User: The target is human BTB/POZ domain-containing protein 19 (BTBD19).

Target sequence: MEPLGLVVHGKAEPFSAALRSLVNNPRYSDVCFVVGQERQEVFAHRCLLACRCNFFQRLLGTEPGPGVPSPVVLSTVPTEAFLAVLEFLYTNSVKLYRHSVLEVLTAAVEYGLEELRELCLQFVVKVLDVDLVCEALQVAVTFGLGQLQERCVAFIEAHSQEALRTRGFLELSAAALLPLLRSDKLCVDEAELVRAARSWARVGAAVLERPVAEVAAPVVKELRLALLAPAELSALEEQNRQEPLIPVEQIVEAWKCHALRRGDEARGAPCRRRRGTLPREHHRFLDLSFK

Starting minibinder: SKIVWIRIYAWRHSPEEIIRKAWEEAREYAEEGYEVFIYIYGGTEEELRRILEALKELLEKAGLKVRVEVEDGYIWIEARE

Folding the sequences together gives this model.
């Protein structure tokens, strides 16, 4: 027969405060990280890291070599984000800030910290705004965070013109831009969207040291050129001669839609007006052909 | 053993710039006896393949043993003595 026992609990706050005092504290530390581009030293305690995080268990699992401990270099994570991760590992709590939460989220994903990831996701959604949303979308696409991706796309659909003018938009990967261009709910006239795509491609071309047309190739099929007025389509052809963006075949298909007064109903997207936009006179026969 | 983790977002740099920066940092630490881990996120499949081939060649030429894992959307490179 097993003796009757009772689990009793001390106060959580004093316990948590004691552990928080060890964050970046060389007292009793047995590992030093060199963090970020500034190579900031951060002291830590192997037992806390390994028991709370499988990533650190694997990273730190073997005994240190004899003599002076060797630092572990984490060259790109910002110090503020890494300290937030340590605070969470030590105390099971952390204060999140808008300016650093995407880096904390990234670290949580990379270190396999599922609870911290979910907490960061909740915070990002709460603080989402026009100036953050594209960077958040990029993080969501990069790490396969489907719920965050959906929330970012919905936010951009509701704030389309503002979002497309941000630096964050210009810095999106092609993979992150595709969900936006595929959306029927984007509240941007197609002529303006073509201009935004060209601006995006120019920034990408400069960054990637590739021609604009190569940067744009993964995304240009999502542009709905049949929605352009004939004068706008003609202007696009002239711009395309000077700075190629869109394959000529795609422009030809748009002219065929106008000339034949037909949309491609089987595909649904190339002629379909985005729901957030007002109809224009030249859309009239396209809309009727779908009925 | 000494460890360095290098994280790179491919959409923020040309493949050539990624290769150069990753190689210069990795070489510096490898010469000091570090085990080098490089994580490259984003980029097209073609871009990731080009970066992988170049970095693997450079690291192996420097005498390091290289393990590579390629996953959807990123490359993981481990280089050690």
């Amino acid at each position: 027969m097993e003796p009757l026992g009772l689990v009793v609990h001390g106060k959580a706050e004093p316990f948590s405060a004691a552990l928080r005092s060890l964050v970046n504290n060389p007292r009793y530390s047995d590992v030093c990280f060199v963090v970020g581009q500034e190579r900031q030293e951060v002291f830590a305690h192997r037992c806390l890291l390994a028991c709370r995080c499988n990533f650190f268990q694997r990273l730190l699992g073997t005994e240190p070599g004899p003599g002076v401990p060797s630092p572990v270099v984490l060259s790109t994570v910002p110090t503020e984000a890494f300290l937030a991760v340590l605070e969470f590992l030590y105390t099971n709590s952390v204060k999140l800030y808008r300016h650093s939460v995407l880096e904390v989220l990234t670290a949580a994903v990379e270190y396999g910290l599922e609870e911290l990831r979910e907490l960061c996701l909740q915070f990002v959604v709460k603080v989402l705004d026009v100036d953050l949303v594209c960077e958040a979308l990029q993080v969501a696409v990069t790490f396969g965070l489907g719920q965050l991706q959906e929330r970012c796309v919905a936010f951009i659909e509701a704030h389309s013109q503002e979002a497309l003018r941000t630096r964050g938009f210009l810095e999106l990967s092609a993979a992150a831009l595709l969900p936006l261009l595929r959306s029927d709910k984007l509240c941007v006239d197609e002529a303006e969207l073509v201009r935004a795509a060209r601006s995006w491609a120019r920034v990408g071309a400069a960054v990637l040291e590739r021609p604009v047309a190569e940067v744009a190739a993964p995304v240009v099929k999502e542009l709905r050129l049949a929605l352009l007025a004939p004068a706008e389509l003609s202007a696009l052809e002239e711009q395309n001669r000077q700075e190629p963006l869109i394959p000529v075949e795609q422009i030809v298909e748009a002219w065929k839609c106008h000339a034949l007064r037909r949309g491609d109903e089987a595909r649904g997207a190339p002629c379909r007006r985005r729901r957030g936009t007002l109809p224009r006179e030249h859309h009239r026969f396209l809309d009727l052909s779908f009925k | 053993s000494k460890i360095v983790w290098i994280r790179i977002y491919a959409w923020r740099h040309s493949p050539e710039e990624i290769i150069r920066k990753a190689w210069e940092e990795a070489r510096e630490y490898a010469e000091e006896g570090y085990e080098v881990f490089i994580y490259i996120y984003g980029g097209t499949e073609e871009e990731l393949r080009r970066i992988l081939e170049a970095l693997k060649e450079l690291l192996e030429k420097a005498g390091l043993k290289v393990r590579v894992e390629v996953e959807d959307g990123y490359i993981w490179i481990e280089a050690r003595e």

All structures and outcomes here are computed predictions, untested by experiment.

The first variant is Tyr39Trp, at a position in the binder's second strand with no steady target contact. What happens?

Expert: Predicted binding is essentially unchanged. Tryptophan finds no lasting partner either, so the larger ring seems to add little. The parent sequence stays as it is.

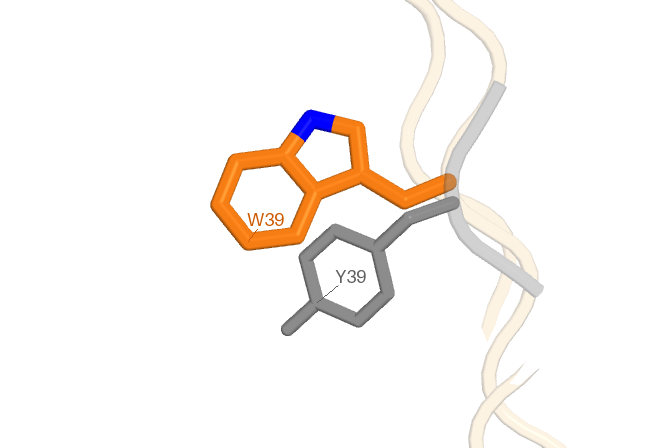
Binder substitution Tyr39Trp, with the old side chain gray and the new one orange; target residues, blue in close-ups, are too distant to appear here. Dashes in these pictures mark polar contacts in a single prediction; the description keeps to bonds found in a majority of the models.

User: What about Phe37Trp, on the same strand? The phenylalanine also has no consistent contact with the target.

Expert: The modelled interaction gets much stronger. Trp37 rests against the target's helical residues Phe55 and Leu59, and binder Tyr34 gains a hydrogen bond to the backbone of target Pro71. The larger indole probably reaches a hydrophobic patch that phenylalanine falls short of. This variant becomes the parent sequence.

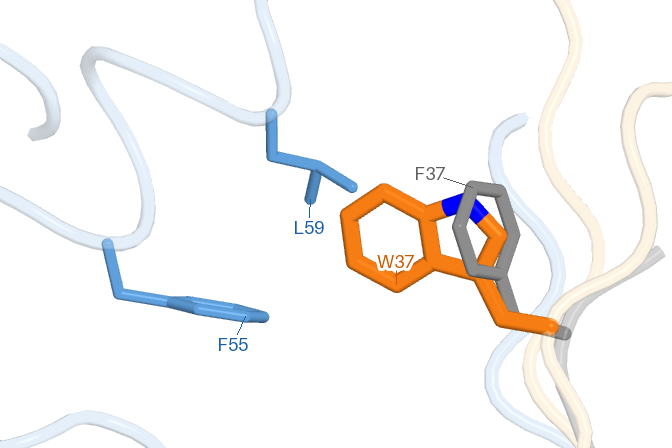
Phe37Trp beside target Phe55 and Leu59.

User: Next is Ile3Leu, in the binder's first strand. The isoleucine touches target Leu59 and forms a backbone hydrogen bond with target Val73.

Expert: It ranks about level, so Ile3 stays. Leucine preserves both contacts and adds target Val72, while binder Tyr34 loses its bond to target Pro71. The two similar aliphatic side chains appear to suit this spot equally.

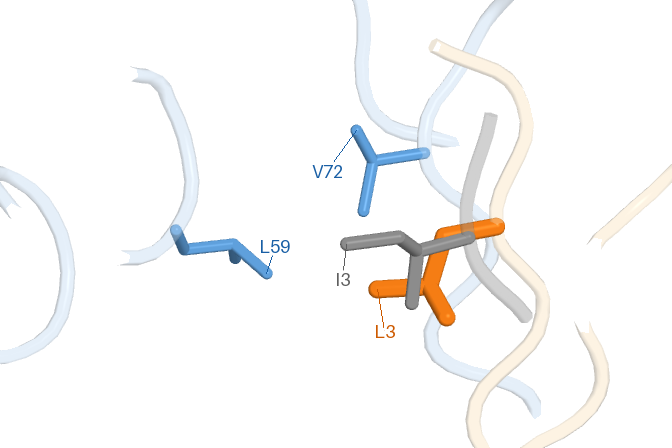
Ile3Leu with target Leu59 and Val72.

User: How does Trp5Phe + Leu52Phe fare? Binder Trp5 lies against target Phe55, Leu74, Glu110 and Tyr111, and its backbone pairs with target Val73 and Ser75. Leu52, in the binder's second helix, has no steady target contact.

Expert: Predicted binding is sharply reduced, and the pair is dropped. Phe5 keeps the backbone pairing but loses target Tyr111. Binder Tyr29 and Tyr34 also lose contacts, and binder Arg67 comes near the like-charged target Arg58. A bulkier residue 52 might disturb the binder's own packing, though the two substitutions cannot be separated here.

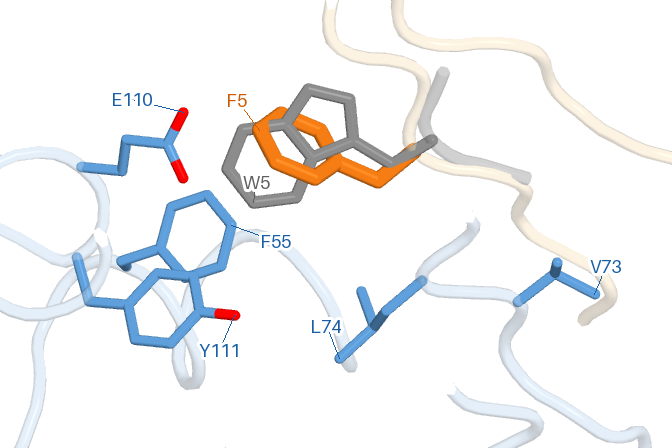
Trp5Phe among target Phe55, Val73, Leu74, Glu110 and Tyr111.

User: And Tyr9Trp + Tyr39Arg? Tyr9, in the binder's first strand, only grazes target Thr106, and binder Tyr39 has no regular partner on the target.

Expert: This pair is predicted to boost binding, and both substitutions enter the parent sequence. Trp9 settles onto target Thr106, Thr142 and Phe143, while Arg39 just reaches target Glu110. The indole plausibly covers more of that helical surface, and arginine may complement the acidic residue, but neither can be credited alone.

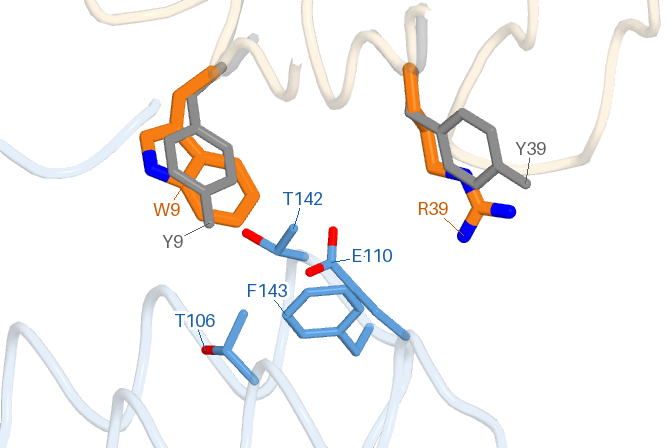
Tyr9Trp + Tyr39Arg with target Thr106, Glu110, Thr142 and Phe143.

User: What does Arg12Lys + Glu25Met do? Binder Arg12, in a loop, brushes target Val207, and binder Glu25, in the first helix, brushes target Ser75.

Expert: The modelled interaction holds about steady, and neither is kept. Both new side chains remain at the fringe, with Lys12 also skimming target Leu208. Such light contact probably leaves their chemistry little influence.

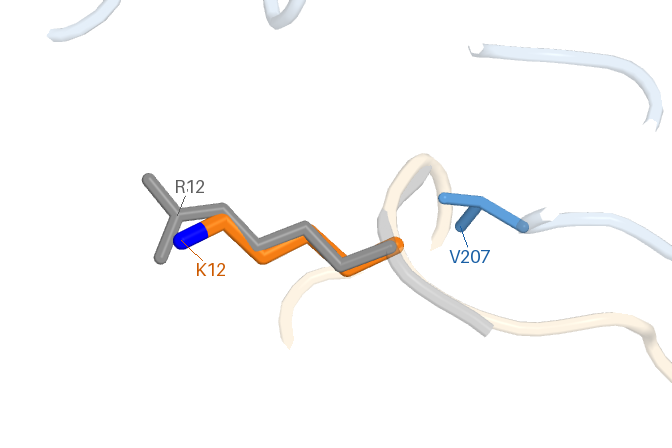
Arg12Lys near target Val207.

User: Consider Trp76Tyr, in the binder's fourth strand. The tryptophan makes no lasting contact with the target.

Expert: It probably ranks lower, so Trp76 is retained. Tyrosine does not engage the target either, and binder Tyr41 stops packing against target Glu110. An indirect effect through the binder's sheet is possible, but the contacts offer no firm explanation.

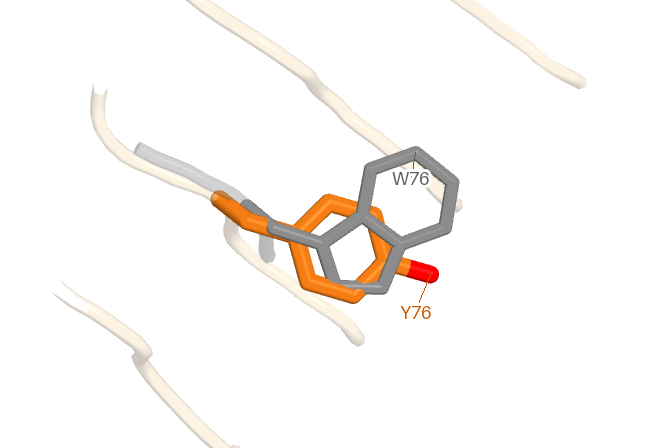
Trp76Tyr, with no target residue near enough to be shown.

User: How about Arg7Asp + Trp11Leu? Arg7, in the binder's first strand, touches target Thr76 and forms a salt bridge with target Glu110. Trp11, in a binder loop, covers target Gln138, Thr142 and Ser173.

Expert: The modelled interaction gets far weaker, and the parent sequence stands. The binder docks differently: Asp7 now pairs through its backbone with target Val73 and Ser75 and touches target Leu74, while Leu11 meets target Phe143. Reversing a charge beside a glutamate and removing a broad ring probably undermine the original placement, although each substitution's share is unknown.

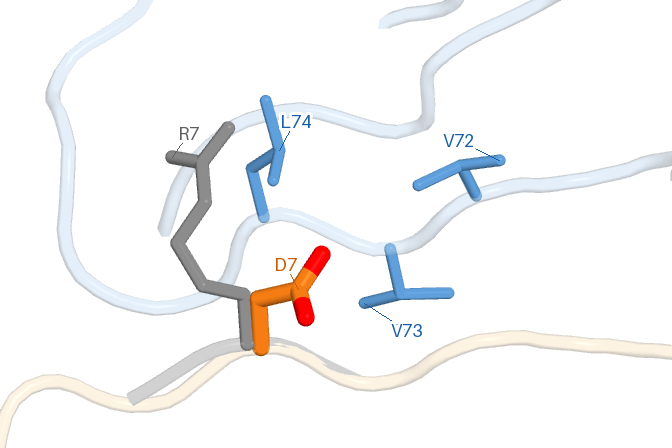
Arg7Asp with target Val72, Val73 and Leu74, the old binder superimposed on the new pose.

User: The next variant is Trp5Phe + Arg39Trp. Besides its backbone pairing, binder Trp5 now contacts target Phe55 and Leu74, while binder Arg39 lightly touches target Glu110.

Expert: Predicted binding is probably reduced, so neither is adopted. Phe5 keeps those contacts and adds target Leu59 and Val72, and Trp39 leans on target Phe55 and Glu110. However, binder Trp9 and Trp11 both lose target Thr142. The gains on one patch may come at the expense of another, and removing a positive charge near target Glu110 could also matter.

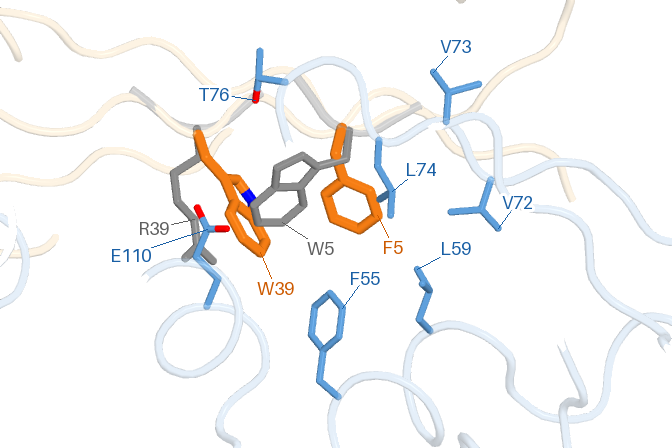
Trp5Phe + Arg39Trp amid target residues including Phe55, Leu59, Val72, Leu74 and Glu110.

User: What of Trp5Phe + Glu17Arg? Binder Trp5 has the same contacts as before, and Glu17, in the binder's first helix, has no steady target partner.

Expert: This variant ranks slightly higher and becomes the parent sequence. Phe5 keeps the backbone pairing and sits against target Leu74 and Glu110, giving up target Phe55. Arg17 makes no steady contact, while binder Arg39 gains a hydrogen bond to the backbone of target Glu110. The smaller ring may let its neighbours settle, or the charge change may help at a distance; neither effect is isolated.

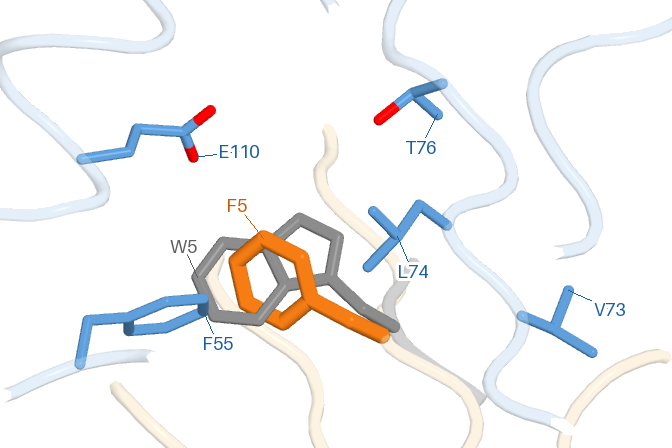
Trp5Phe with target Phe55, Val73, Leu74, Thr76 and Glu110.

User: And Trp37Tyr + Trp76Tyr? Binder Trp37 currently rests on target Leu59, and binder Trp76 still has no lasting target contact.

Expert: Predicted binding is about the same, and both tryptophans stay. Neither tyrosine holds a target contact, but binder Phe5 picks up target Leu59 and binder Ile3 picks up target Val72. These neighbours may compensate for the lost indole by covering the same hydrophobic area.

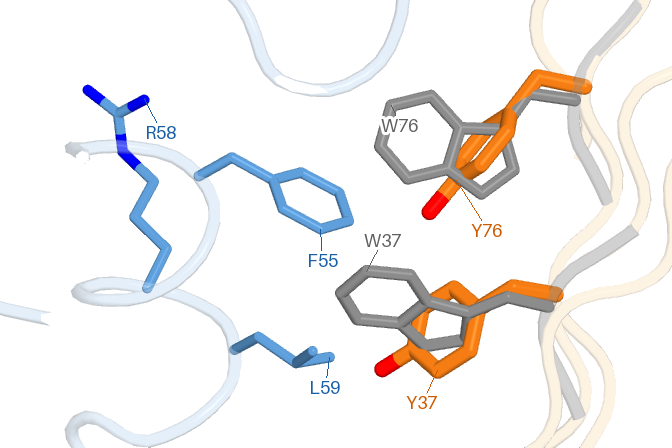
Trp37Tyr + Trp76Tyr, shown with target Phe55, Arg58 and Leu59.

User: What happens with Arg39Trp + Tyr74Thr? Binder Arg39 hydrogen-bonds to the backbone of target Glu110, and Tyr74, in the binder's fourth strand, has no consistent target contact.

Expert: The pair is predicted to diminish binding and is set aside. Trp39 trades the hydrogen bond for packing against target Phe55 and Glu110. The binder's N-terminus gains contacts, but its Tyr29, Tyr34 and Trp37 lose packing on target Val73, Pro71 and Leu59, respectively. Arginine's charge and flexibility may suit this site better, though Tyr74Thr could contribute through the fold.

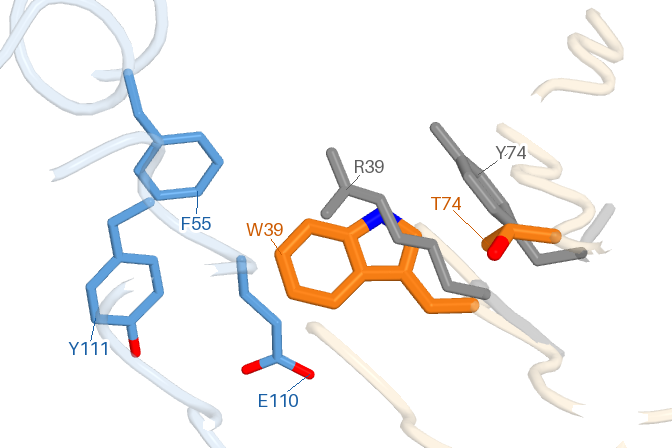
Arg39Trp + Tyr74Thr with target Phe55, Glu110 and Tyr111.

User: Take Lys21Tyr + Glu47Met. Lys21, in the binder's first helix, has no regular target partner, while Glu47, in its second, forms a salt bridge with target Arg210.

Expert: The ranking hardly moves, and the parent sequence is kept. Neither new residue engages the target. The bridge disappears, while binder Arg7 gains one with target Glu103. That may offset the loss, or the original bridge may simply be worth little.

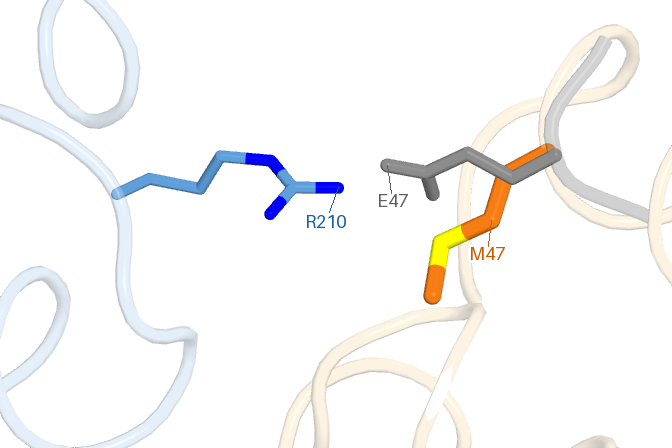
Glu47Met near target Arg210.

User: What about Glu47Tyr alone, replacing the same binder partner of target Arg210?

Expert: Predicted binding is effectively unchanged, so Glu47 remains. Tyr47 has no steady target contact, while binder Ser14 now hydrogen-bonds to target Glu209 and binder Pro15 touches target Arg210. The salt bridge looks dispensable, perhaps because water competes for charged groups along this target loop.

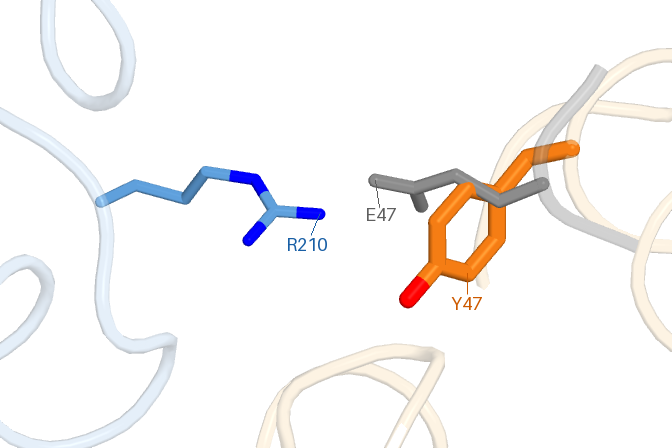
Glu47Tyr near target Arg210.

User: Which design is best overall?

Expert: The one carrying Trp5Phe + Tyr9Trp + Glu17Arg + Phe37Trp + Tyr39Arg. It ranks far higher than the starting design, and its interface is predicted with confidence.

Final sequence: SKIVFIRIWAWRHSPERIIRKAWEEAREYAEEGYEVWIRIYGGTEEELRRILEALKELLEKAGLKVRVEVEDGYIWIEARE

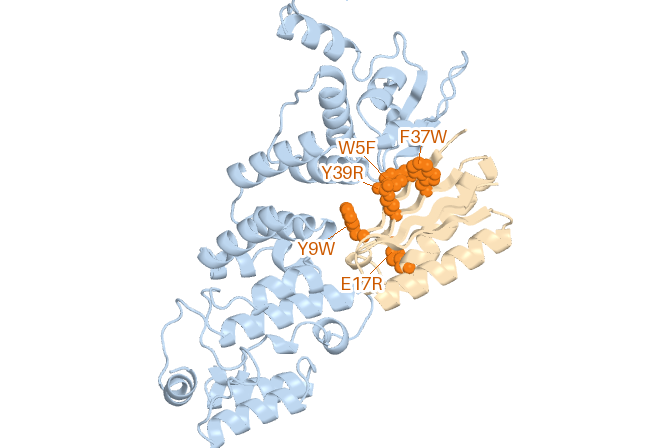
The whole final complex, with the target pale blue, the binder pale orange and side chains that differ from the start as orange spheres.

User: What does this target want from a binder?

Expert: The predictions favor a strand whose backbone, at binder positions 3 and 5, pairs with target Val73 and Ser75. Isoleucine or leucine suits position 3, and position 5 accepts tryptophan or, depending on the accompanying substitution, phenylalanine. The target's Phe55 and Leu59 patch rewards hydrophobic cover: binder Trp37 gives the clearest single gain, although neighbours may fill in for it.

Around target Glu110, the models favor binder Arg7, Arg39 and Tyr41, which supply positive charge and hydrogen bonds. Near target Thr142 and Phe143, they favor broad rings, as in binder Trp9 and Trp11. The support for these arginines and tryptophans comes from paired substitutions. Binder positions 12, 21, 25 and 47 appear tolerant.

The predictions argue most strongly against making binder position 7 acidic while shrinking Trp11, and against Trp5Phe + Leu52Phe. Both variants with Arg39Trp also rank lower, one less certainly. Binder residues away from the interface, such as Leu52, Tyr74 and Trp76, deserve caution, since they may support the fold that presents these contacts.